# Substitutions in a nanobody designed against a Paenibacillus LSM protein

The target is an LSM domain-containing protein from Paenibacillus, and the sequence used here may represent just one domain of it.

Target sequence: MEKQEIFMKGYINKVIKITFLDNLYVTGMYVDYYYSNNVIVLVPEDGHDDARLLIPLSAIKTIARWLH

The modelled site combined strands and loops. The target's strands supplied Asn13, Lys14, Val15, Tyr25, Thr27, Gly28, Met29, Val43, Pro44 and Arg65, while its loops supplied Trp66, Leu67 and the acidic stretch from Glu45 to Asp49.

The binder was a 122-residue nanobody, which in its starting form could not be placed reliably on the target.

Starting sequence: EVQLVESGGGLVQPGGSLRLSCAASGFTSNILQYGWFRQAPGQEREFVALIMIRSGITDYEDSAKGRFTISRDNAKNTVYLQMNSLKPEDTGVYFCAAEARDRDTDTNYIYWGQGTQVTVSS

Modelled complex:
């Protein structure tokens, strides 16, 4: 997670693909970051009811813009 | 069979407008999002815009913000890209893309159209 904090600010309100350490992934809009817990808040691509995913940085392998 | 077919490309002067259409067929309720991408000769394909189907959330690459608008027509299964204030740098082949999820296999698939040429010439 070296420089990911800098990239996190650049991705706010963007649709991103988060790949986890096991190579599974989720796509959604990055809407917030909780510095106290190092948690990303994502509105998932298939969320219908204002669903939010709270994803700790420690679980993340890579972050990219959708289909970049 | 899933198909995406783009149309609406053409030759336009700088400052002009074009509206691209992408007709989707063979899809069901499993489409998650649509996007537009463009590719100039000798360049990598680059993201232009997307729309998430359930939420309606849109996202744009920075140079398209304020000039381009992605939208969809639920009744026609058609996605649009309205392009205003066109610049020569917008020249390229524009591709429609869709990401869909097969709930039975829990697998996401990416589908691409064949592209439509947009040329902005002074």
């Amino acid at each position: 997670m070296e420089k990911q904090e800098i990239f996190m600010k650049g991705y706010i309100n963007k649709v991103i693909k988060i790949t986890f350490l096991d190579n599974l992934y989720v796509t959604g809009m990055y809407v917030d970051y909780y510095y106290s817990n190092n948690v990303i808040v994502l509105v998932p691509e298939d969320g219908h009811d204002d669903a939010r995913l709270l994803i700790p940085l420690s679980a993340i392998k890579t972050i990219a813009r959708w289909l970049h | 069979e899933v198909q995406l077919v783009e149309s609406g490309g053409g030759l336009v002067q700088p400052g002009g407008s074009l509206r691209l259409s992408c007709a989707a067929s063979g899809f069901t309720s499993n489409i998650l999002q649509y996007g537009w991408f463009r590719q100039a000769p000798g360049q990598e394909r680059e993201f232009v815009a997307l729309i998430m189907i359930r939420s309606g959330i849109t996202d744009y690459e920075d140079s398209a913000k304020g000039r381009f608008t992605i939208s969809r027509d639920n009744a026609k299964n058609t996605v649009y890209l309205q392009m205003n204030s066109l610049k020569p740098e917008d020249t390229g082949v524009y591709f429609c893309a869709a990401e869909a999820r097969d709930r039975d296999t829990d697998t996401n698939y990416i589908y691409w159209g064949q592209g439509t040429q947009v040329t902005v010439s002074s």

Residues are numbered sequentially along each chain, without an antibody numbering scheme. All structures and binding changes described here were computed, not observed in experiments. Each mutant was made from, and compared with, the best design up to that point, called the template.

## p.Arg54Gly

The substitution p.Arg54Gly, in the binder's CDR2 loop, was predicted to boost binding, and the mutant became the template. The nanobody now had a credible position, with Gly54 just grazing target Gly47 and His48. Glycine offers almost no contact surface, so the gain may have come from removing an arginine that fitted poorly beside this target loop.

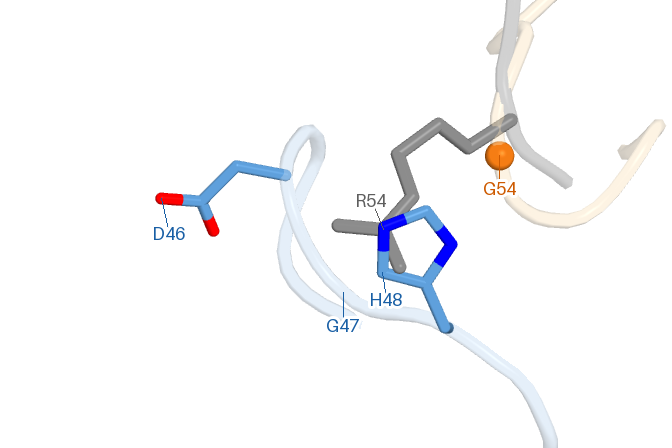
The p.Arg54Gly substitution is shown near target Asp46, Gly47 and His48, with the old side chain in gray, the new residue in orange and target residues in blue. In every panel, a dashed line is a polar contact in that particular model; some don't hold up in repeat predictions, and the text doesn't count them.

## p.Gln33Ile

Predicted binding was much stronger with p.Gln33Ile in CDR1, which was carried forward. Gln33 had hydrogen-bonded to target Glu45 and rested against target Trp66, whereas isoleucine lay against both. Elsewhere, binder Met52 gained contact with target Val15, binder Asp59 hydrogen-bonded to that valine's backbone, and binder Arg101 formed a salt bridge with target Glu45, against which binder Glu99 no longer packed. A branched, nonpolar side chain probably suited the tryptophan's surroundings and helped the wider interface settle.

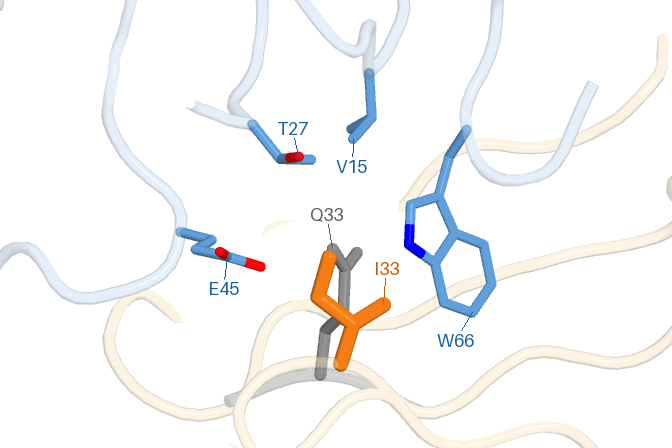
The p.Gln33Ile substitution is shown with target Val15, Thr27, Glu45 and Trp66.

## p.Met52Ala

The CDR2 mutant p.Met52Ala scored far below the template and was dropped. Met52 had reached across target Val15, Val43 and Glu45, but with alanine no dependable complex emerged. A lone methyl group was probably too short to cover the hydrophobic surface of the valines.

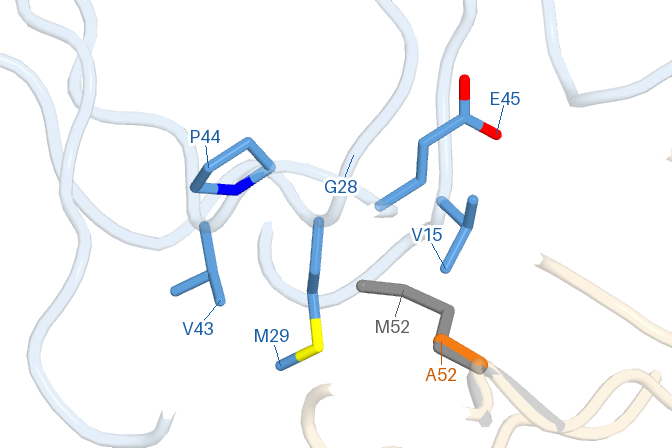
The p.Met52Ala mutant is overlaid on the template's pose, with target Val15, Met29, Val43 and Glu45 among the residues drawn.

## p.Leu32Asn

In CDR1, p.Leu32Asn was predicted to diminish binding greatly, so leucine stayed. Leu32 had leaned against target Glu45 and Asp46, and with asparagine the nanobody's placement became uncertain. Even acidic residues have carbon atoms that a leucine can cover, and the more polar asparagine may have done this poorly.

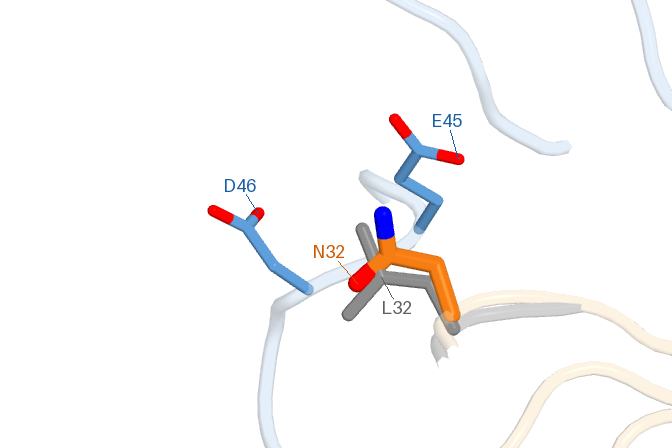
The p.Leu32Asn mutant is overlaid on the template's pose beside target Glu45 and Asp46.

## p.Leu32Tyr

The p.Leu32Tyr mutant was predicted to bind more weakly and was not kept. Tyrosine preserved the contact with target Glu45 and gave up the one with Asp46, instead touching and hydrogen-bonding to target Thr27. Binder Met52 traded target Val43 for Thr27, and binder Ile33 lost target Glu45. Despite other gains, including a backbone hydrogen bond between binder Ser55 and target Glu45, the larger ring seems to have disturbed useful packing nearby.

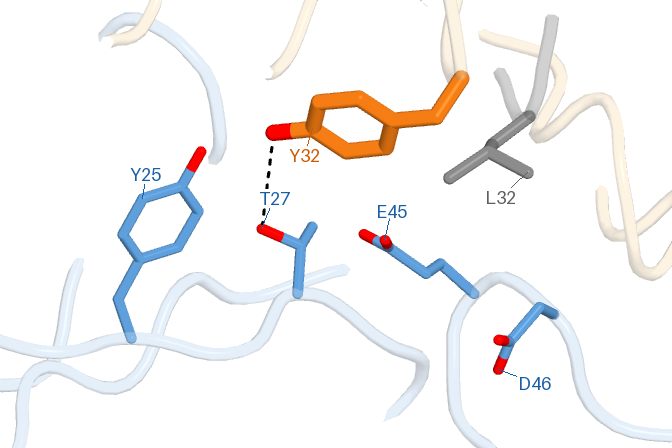
The p.Leu32Tyr substitution is shown with target Tyr25, Thr27, Glu45 and Asp46.

## p.Ile57Leu

With p.Ile57Leu in CDR2, the mutant scored above the template and replaced it. Both side chains sat against target Met29 and Val43. Leucine branches one carbon farther from the backbone than isoleucine, which may have matched this hydrophobic patch better. Binder Lys65 also ceased to lie near target Lys14, possibly easing repulsion between their positive charges.

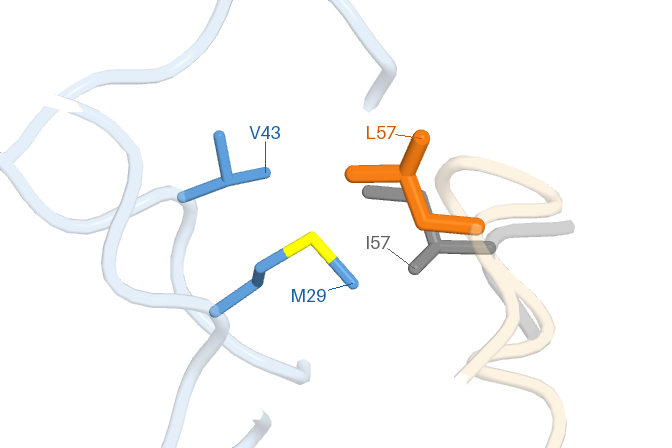
The p.Ile57Leu substitution is shown beside target Met29 and Val43.

## p.Met52Asn

Predicted binding was far weaker after p.Met52Asn, and the template stood. Methionine had spanned target Val15, Gly28, Met29, Val43 and Glu45, whereas the mutant had no trustworthy binding arrangement. Like alanine, asparagine presumably lacked the reach, and its amide would be costly to bury on this largely nonpolar surface.

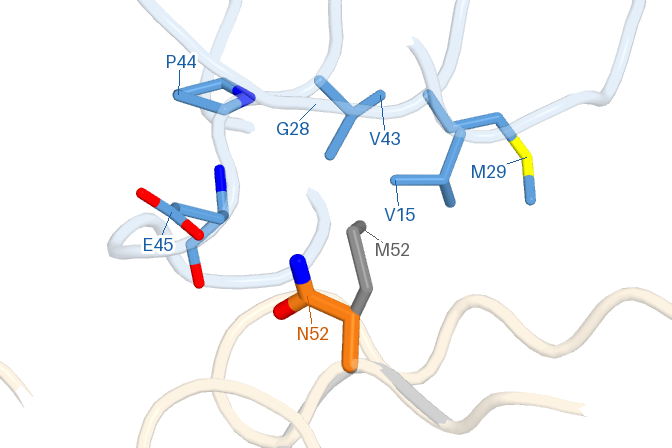
The p.Met52Asn mutant is overlaid on the template's pose near target Val15, Gly28, Met29, Val43, Pro44 and Glu45.

## p.Asn108Arg

The CDR3 substitution p.Asn108Arg left predicted binding essentially unchanged and was not adopted. Asparagine's hydrogen bond to target Glu45 became a salt bridge, and arginine also reached target Tyr25, while binder Met52 lost touch with target Gly28. The cost of ordering a long, charged side chain and stripping away its water may have cancelled the gains.

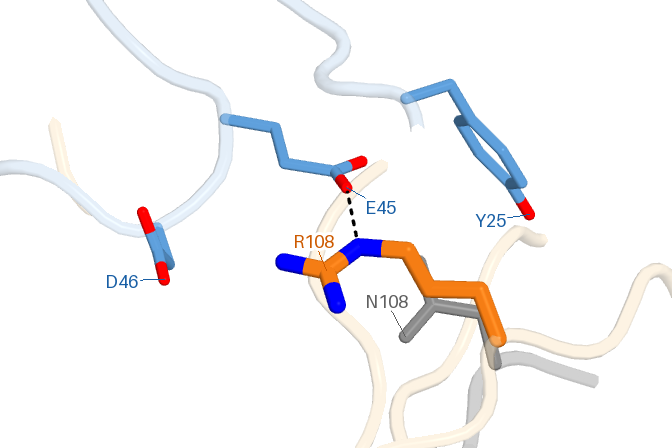
The p.Asn108Arg substitution is shown with target Tyr25, Glu45 and Asp46.

## p.Gly54Lys

In CDR2, p.Gly54Lys was predicted to boost binding and entered the template. Where glycine had only skimmed the target loop, lysine lay along its Asp46, Gly47 and His48 and hydrogen-bonded to the Asp46 backbone. Binder Ser55 gained contact with target His48, although binder Met52 lost target Gly28 and binder Lys65 again approached target Lys14.

A positive charge should suit this acidic loop, but charge alone cannot explain why arginine had scored below glycine. Lysine's slimmer tip may have fitted better, though arginine was assessed only before binder positions 33 and 57 changed.

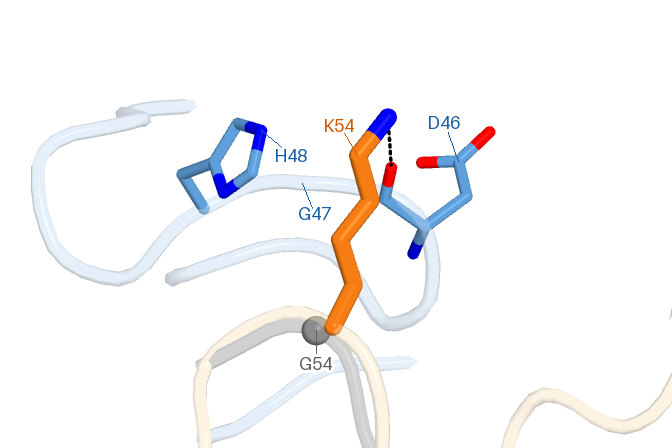
The p.Gly54Lys substitution is shown beside target Asp46, Gly47 and His48.

## p.Glu99Tyr

The CDR3 mutant p.Glu99Tyr was predicted to bind much more weakly and was discarded. Glu99 had touched and hydrogen-bonded to target Trp66 while sitting near the similarly charged target Glu45. Tyrosine removed that charge and still touched the tryptophan, but lost the hydrogen bond. Binder Ile33, Phe37 and Phe47 also lost contact with target Glu45, Trp66 and Arg65, respectively, although binder Met52 gained target Met29. The lost bond and packing probably outweighed any relief from repulsion.

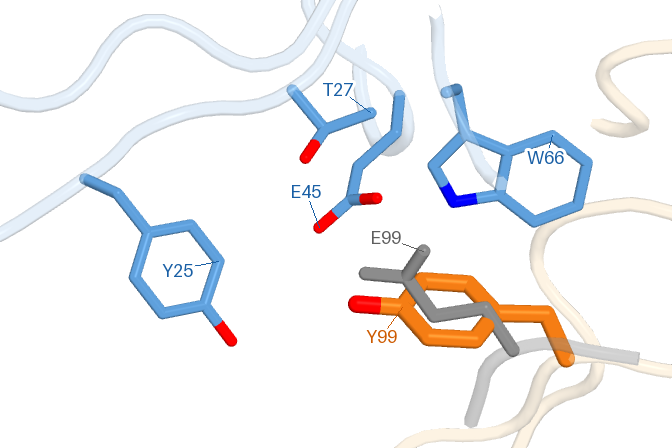
The p.Glu99Tyr substitution is shown with target Tyr25, Thr27, Glu45 and Trp66.

## p.Asp59Arg

Reversing a CDR2 charge with p.Asp59Arg was predicted to diminish binding sharply, so aspartate was retained. Asp59 had formed salt bridges with target Lys14 and Arg65 and a hydrogen bond to the target's Val15 backbone. Arginine instead met target Asn13 and Met29, hydrogen-bonding to the Asn13 backbone. Binder Tyr60 and Asp62 lost their links to target Lys14, and binder Phe47 parted from target Arg65. Placing a positive charge beside basic target residues likely unravelled this network.

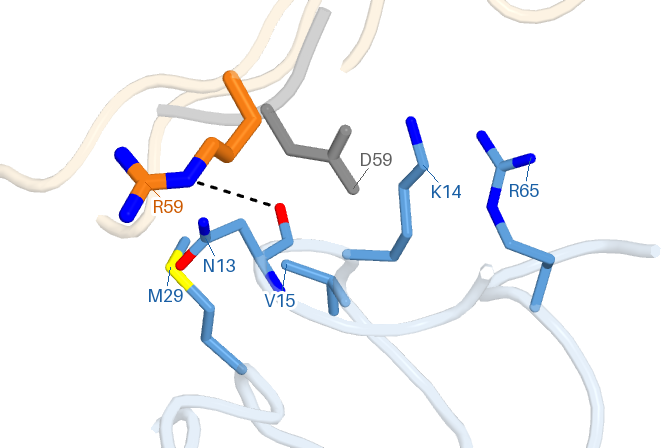
The p.Asp59Arg substitution is shown with target Asn13, Lys14, Val15, Met29 and Arg65.

## p.Ser55Gln

The p.Ser55Gln mutant, altered in CDR2, scored far below the template and was set aside. Ser55 had nestled against target His48 and Asp49, its backbone hydrogen-bonded to that of target Gly47. Glutamine reached target Val43 and bonded to the target backbone at Pro44, Glu45 and Gly47, but binder Lys54 lost its hold on target Asp46. A small residue probably let the loops meet in a way that the new hydrogen bonds could not replace.

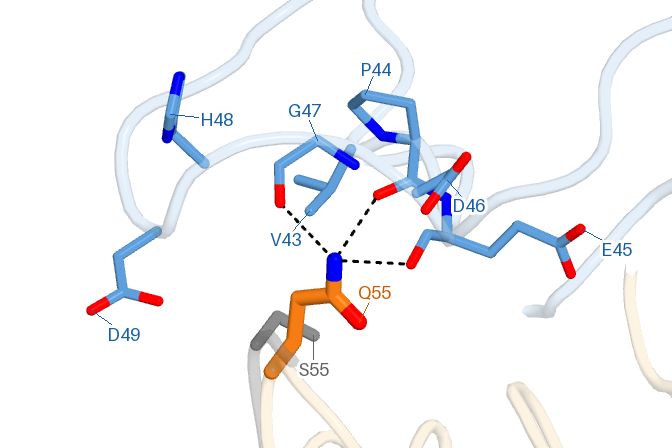
The p.Ser55Gln substitution is shown along the target segment from Val43 to Asp49.

## p.Ile110Val

Predicted binding was about the same with p.Ile110Val in CDR3, and the template kept isoleucine. Either side chain rested on target Leu67, suggesting that isoleucine's extra carbon added little to this hydrophobic contact.

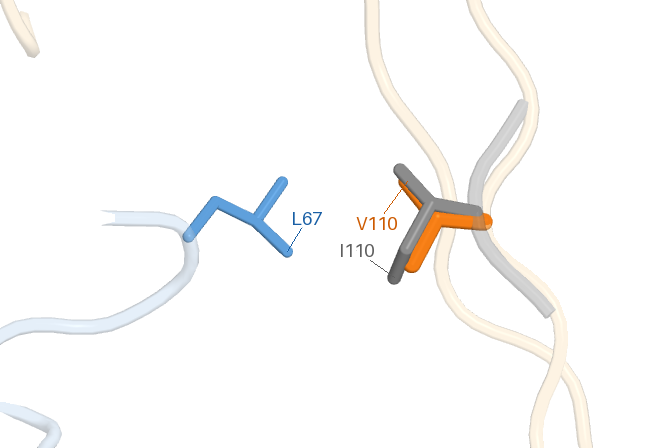
The p.Ile110Val substitution is shown beside target Leu67.

## p.Asn30Ile

The CDR1 mutant p.Asn30Ile scored roughly level with the template and was not carried forward. Neither residue made lasting contact with the target, which probably explains why exchanging a polar side chain for a nonpolar one mattered so little.

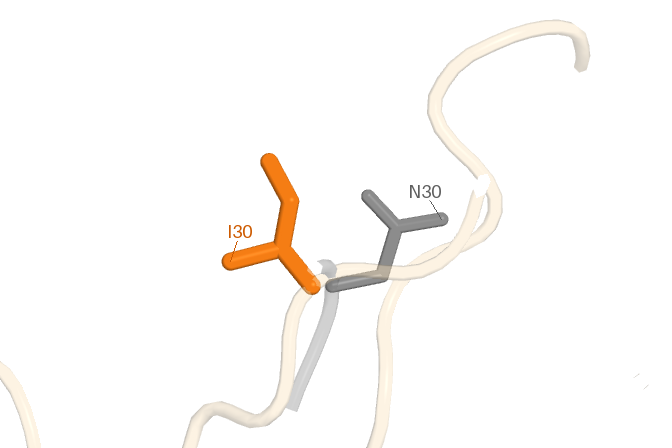
The p.Asn30Ile substitution is shown with no target residue near enough to draw.

## p.Met52Arg

With p.Met52Arg, the nanobody was predicted to bind far more weakly, so methionine remained. Met52 had covered target Val15, Val43 and Glu45, but the mutant docked differently, with arginine forming a salt bridge to target Glu5. Arginine has ample length, so its bulky, charged tip was the likely mismatch with the valines. Together with alanine and asparagine, it suggested that this position needed both reach and nonpolar character.

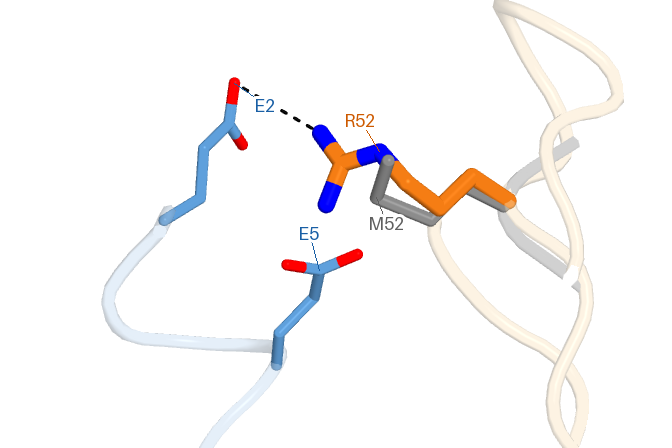
The p.Met52Arg substitution is shown near target Glu2 and Glu5, with the template overlaid on the mutant's pose.

## p.Leu32Arg

Predicted binding was weaker for p.Leu32Arg, which was not retained. Arginine lay against target Glu45 and Asp46 just as leucine had, and gained no salt bridge despite their opposite charge. The contacts alone did not explain the decline.

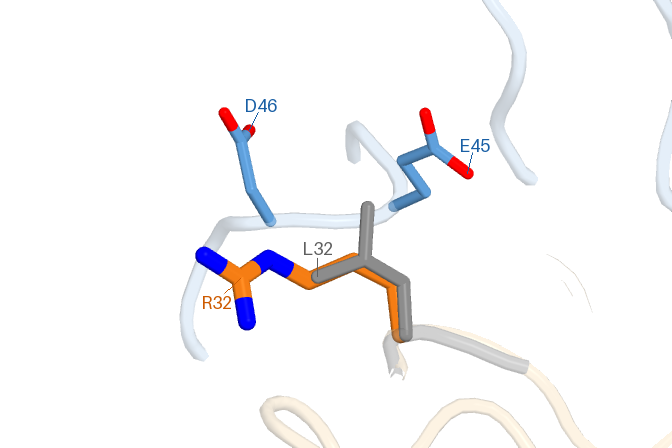
The p.Leu32Arg substitution is shown beside target Glu45 and Asp46.

## p.Gly35Phe

In CDR1, p.Gly35Phe was predicted to diminish binding severely, leaving the template unchanged. Gly35 had made only glancing contact with target Trp66, and the mutant could not be docked with any certainty. Glycine may have left room for the tryptophan, space that a phenyl ring would crowd.

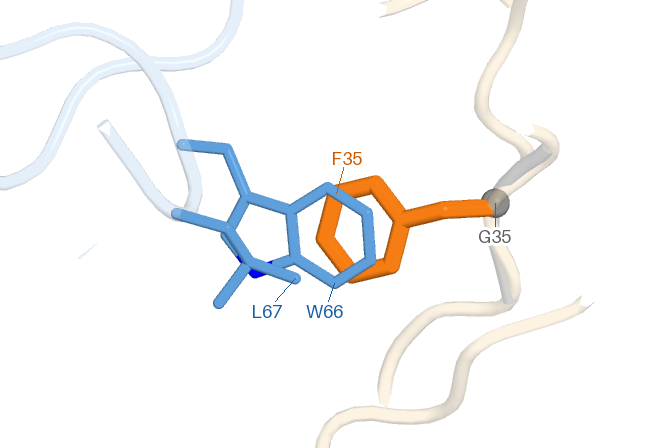
The p.Gly35Phe mutant is overlaid on the template's pose near target Trp66 and Leu67.

## The resulting design

The best design overall differed from the start by p.Gln33Ile, p.Ile57Leu and p.Arg54Lys, the last reached by way of glycine. It was predicted to bind far more tightly than the starting nanobody, and its interface was modelled with confidence.

Final sequence: EVQLVESGGGLVQPGGSLRLSCAASGFTSNILIYGWFRQAPGQEREFVALIMIKSGLTDYEDSAKGRFTISRDNAKNTVYLQMNSLKPEDTGVYFCAAEARDRDTDTNYIYWGQGTQVTVSS

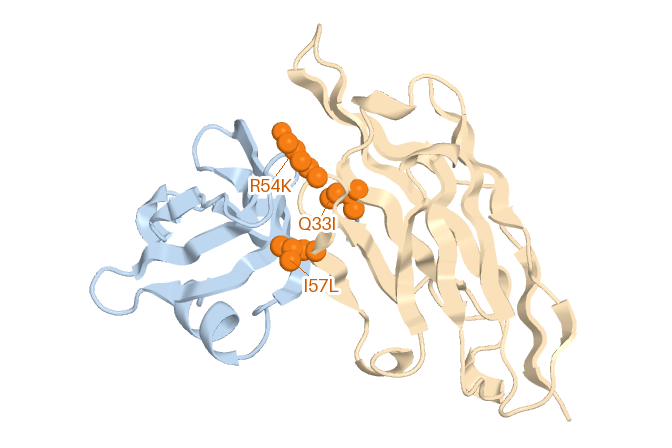
The whole final complex is shown with the target in pale blue, the binder in pale orange and the side chains that differ from the start as orange spheres.

## What this target wants from a binder

The predictions favored nonpolar side chains over target Val15, Met29 and Val43, especially a long, flexible methionine at binder position 52 and leucine at 57. Around target Trp66, they favored binder Ile33 for packing, Glu99 for hydrogen bonding and Gly35, apparently for space. Binder Phe37, Phe47, Leu50 and Trp112 also lined the target's Arg65 to Leu67 segment, but were never varied.

Along the target's acidic loop, the preferred binder residues were Leu32, Lys54 and the small Ser55. Opposite target Lys14 and Arg65, the predictions favored the negative charge of binder Asp59, with binder Asp62 also pairing with the lysine. Binder positions 30, 108 and 110 tolerated the substitutions tried.

The predictions argued against short or charged residues at binder position 52, a positive charge at 59, bulkier residues at 35, 55 and 99, and asparagine, tyrosine or arginine at 32. An added hydrogen bond or salt bridge did not by itself bring stronger predicted binding, so each substitution is best judged together with its effects on neighboring contacts.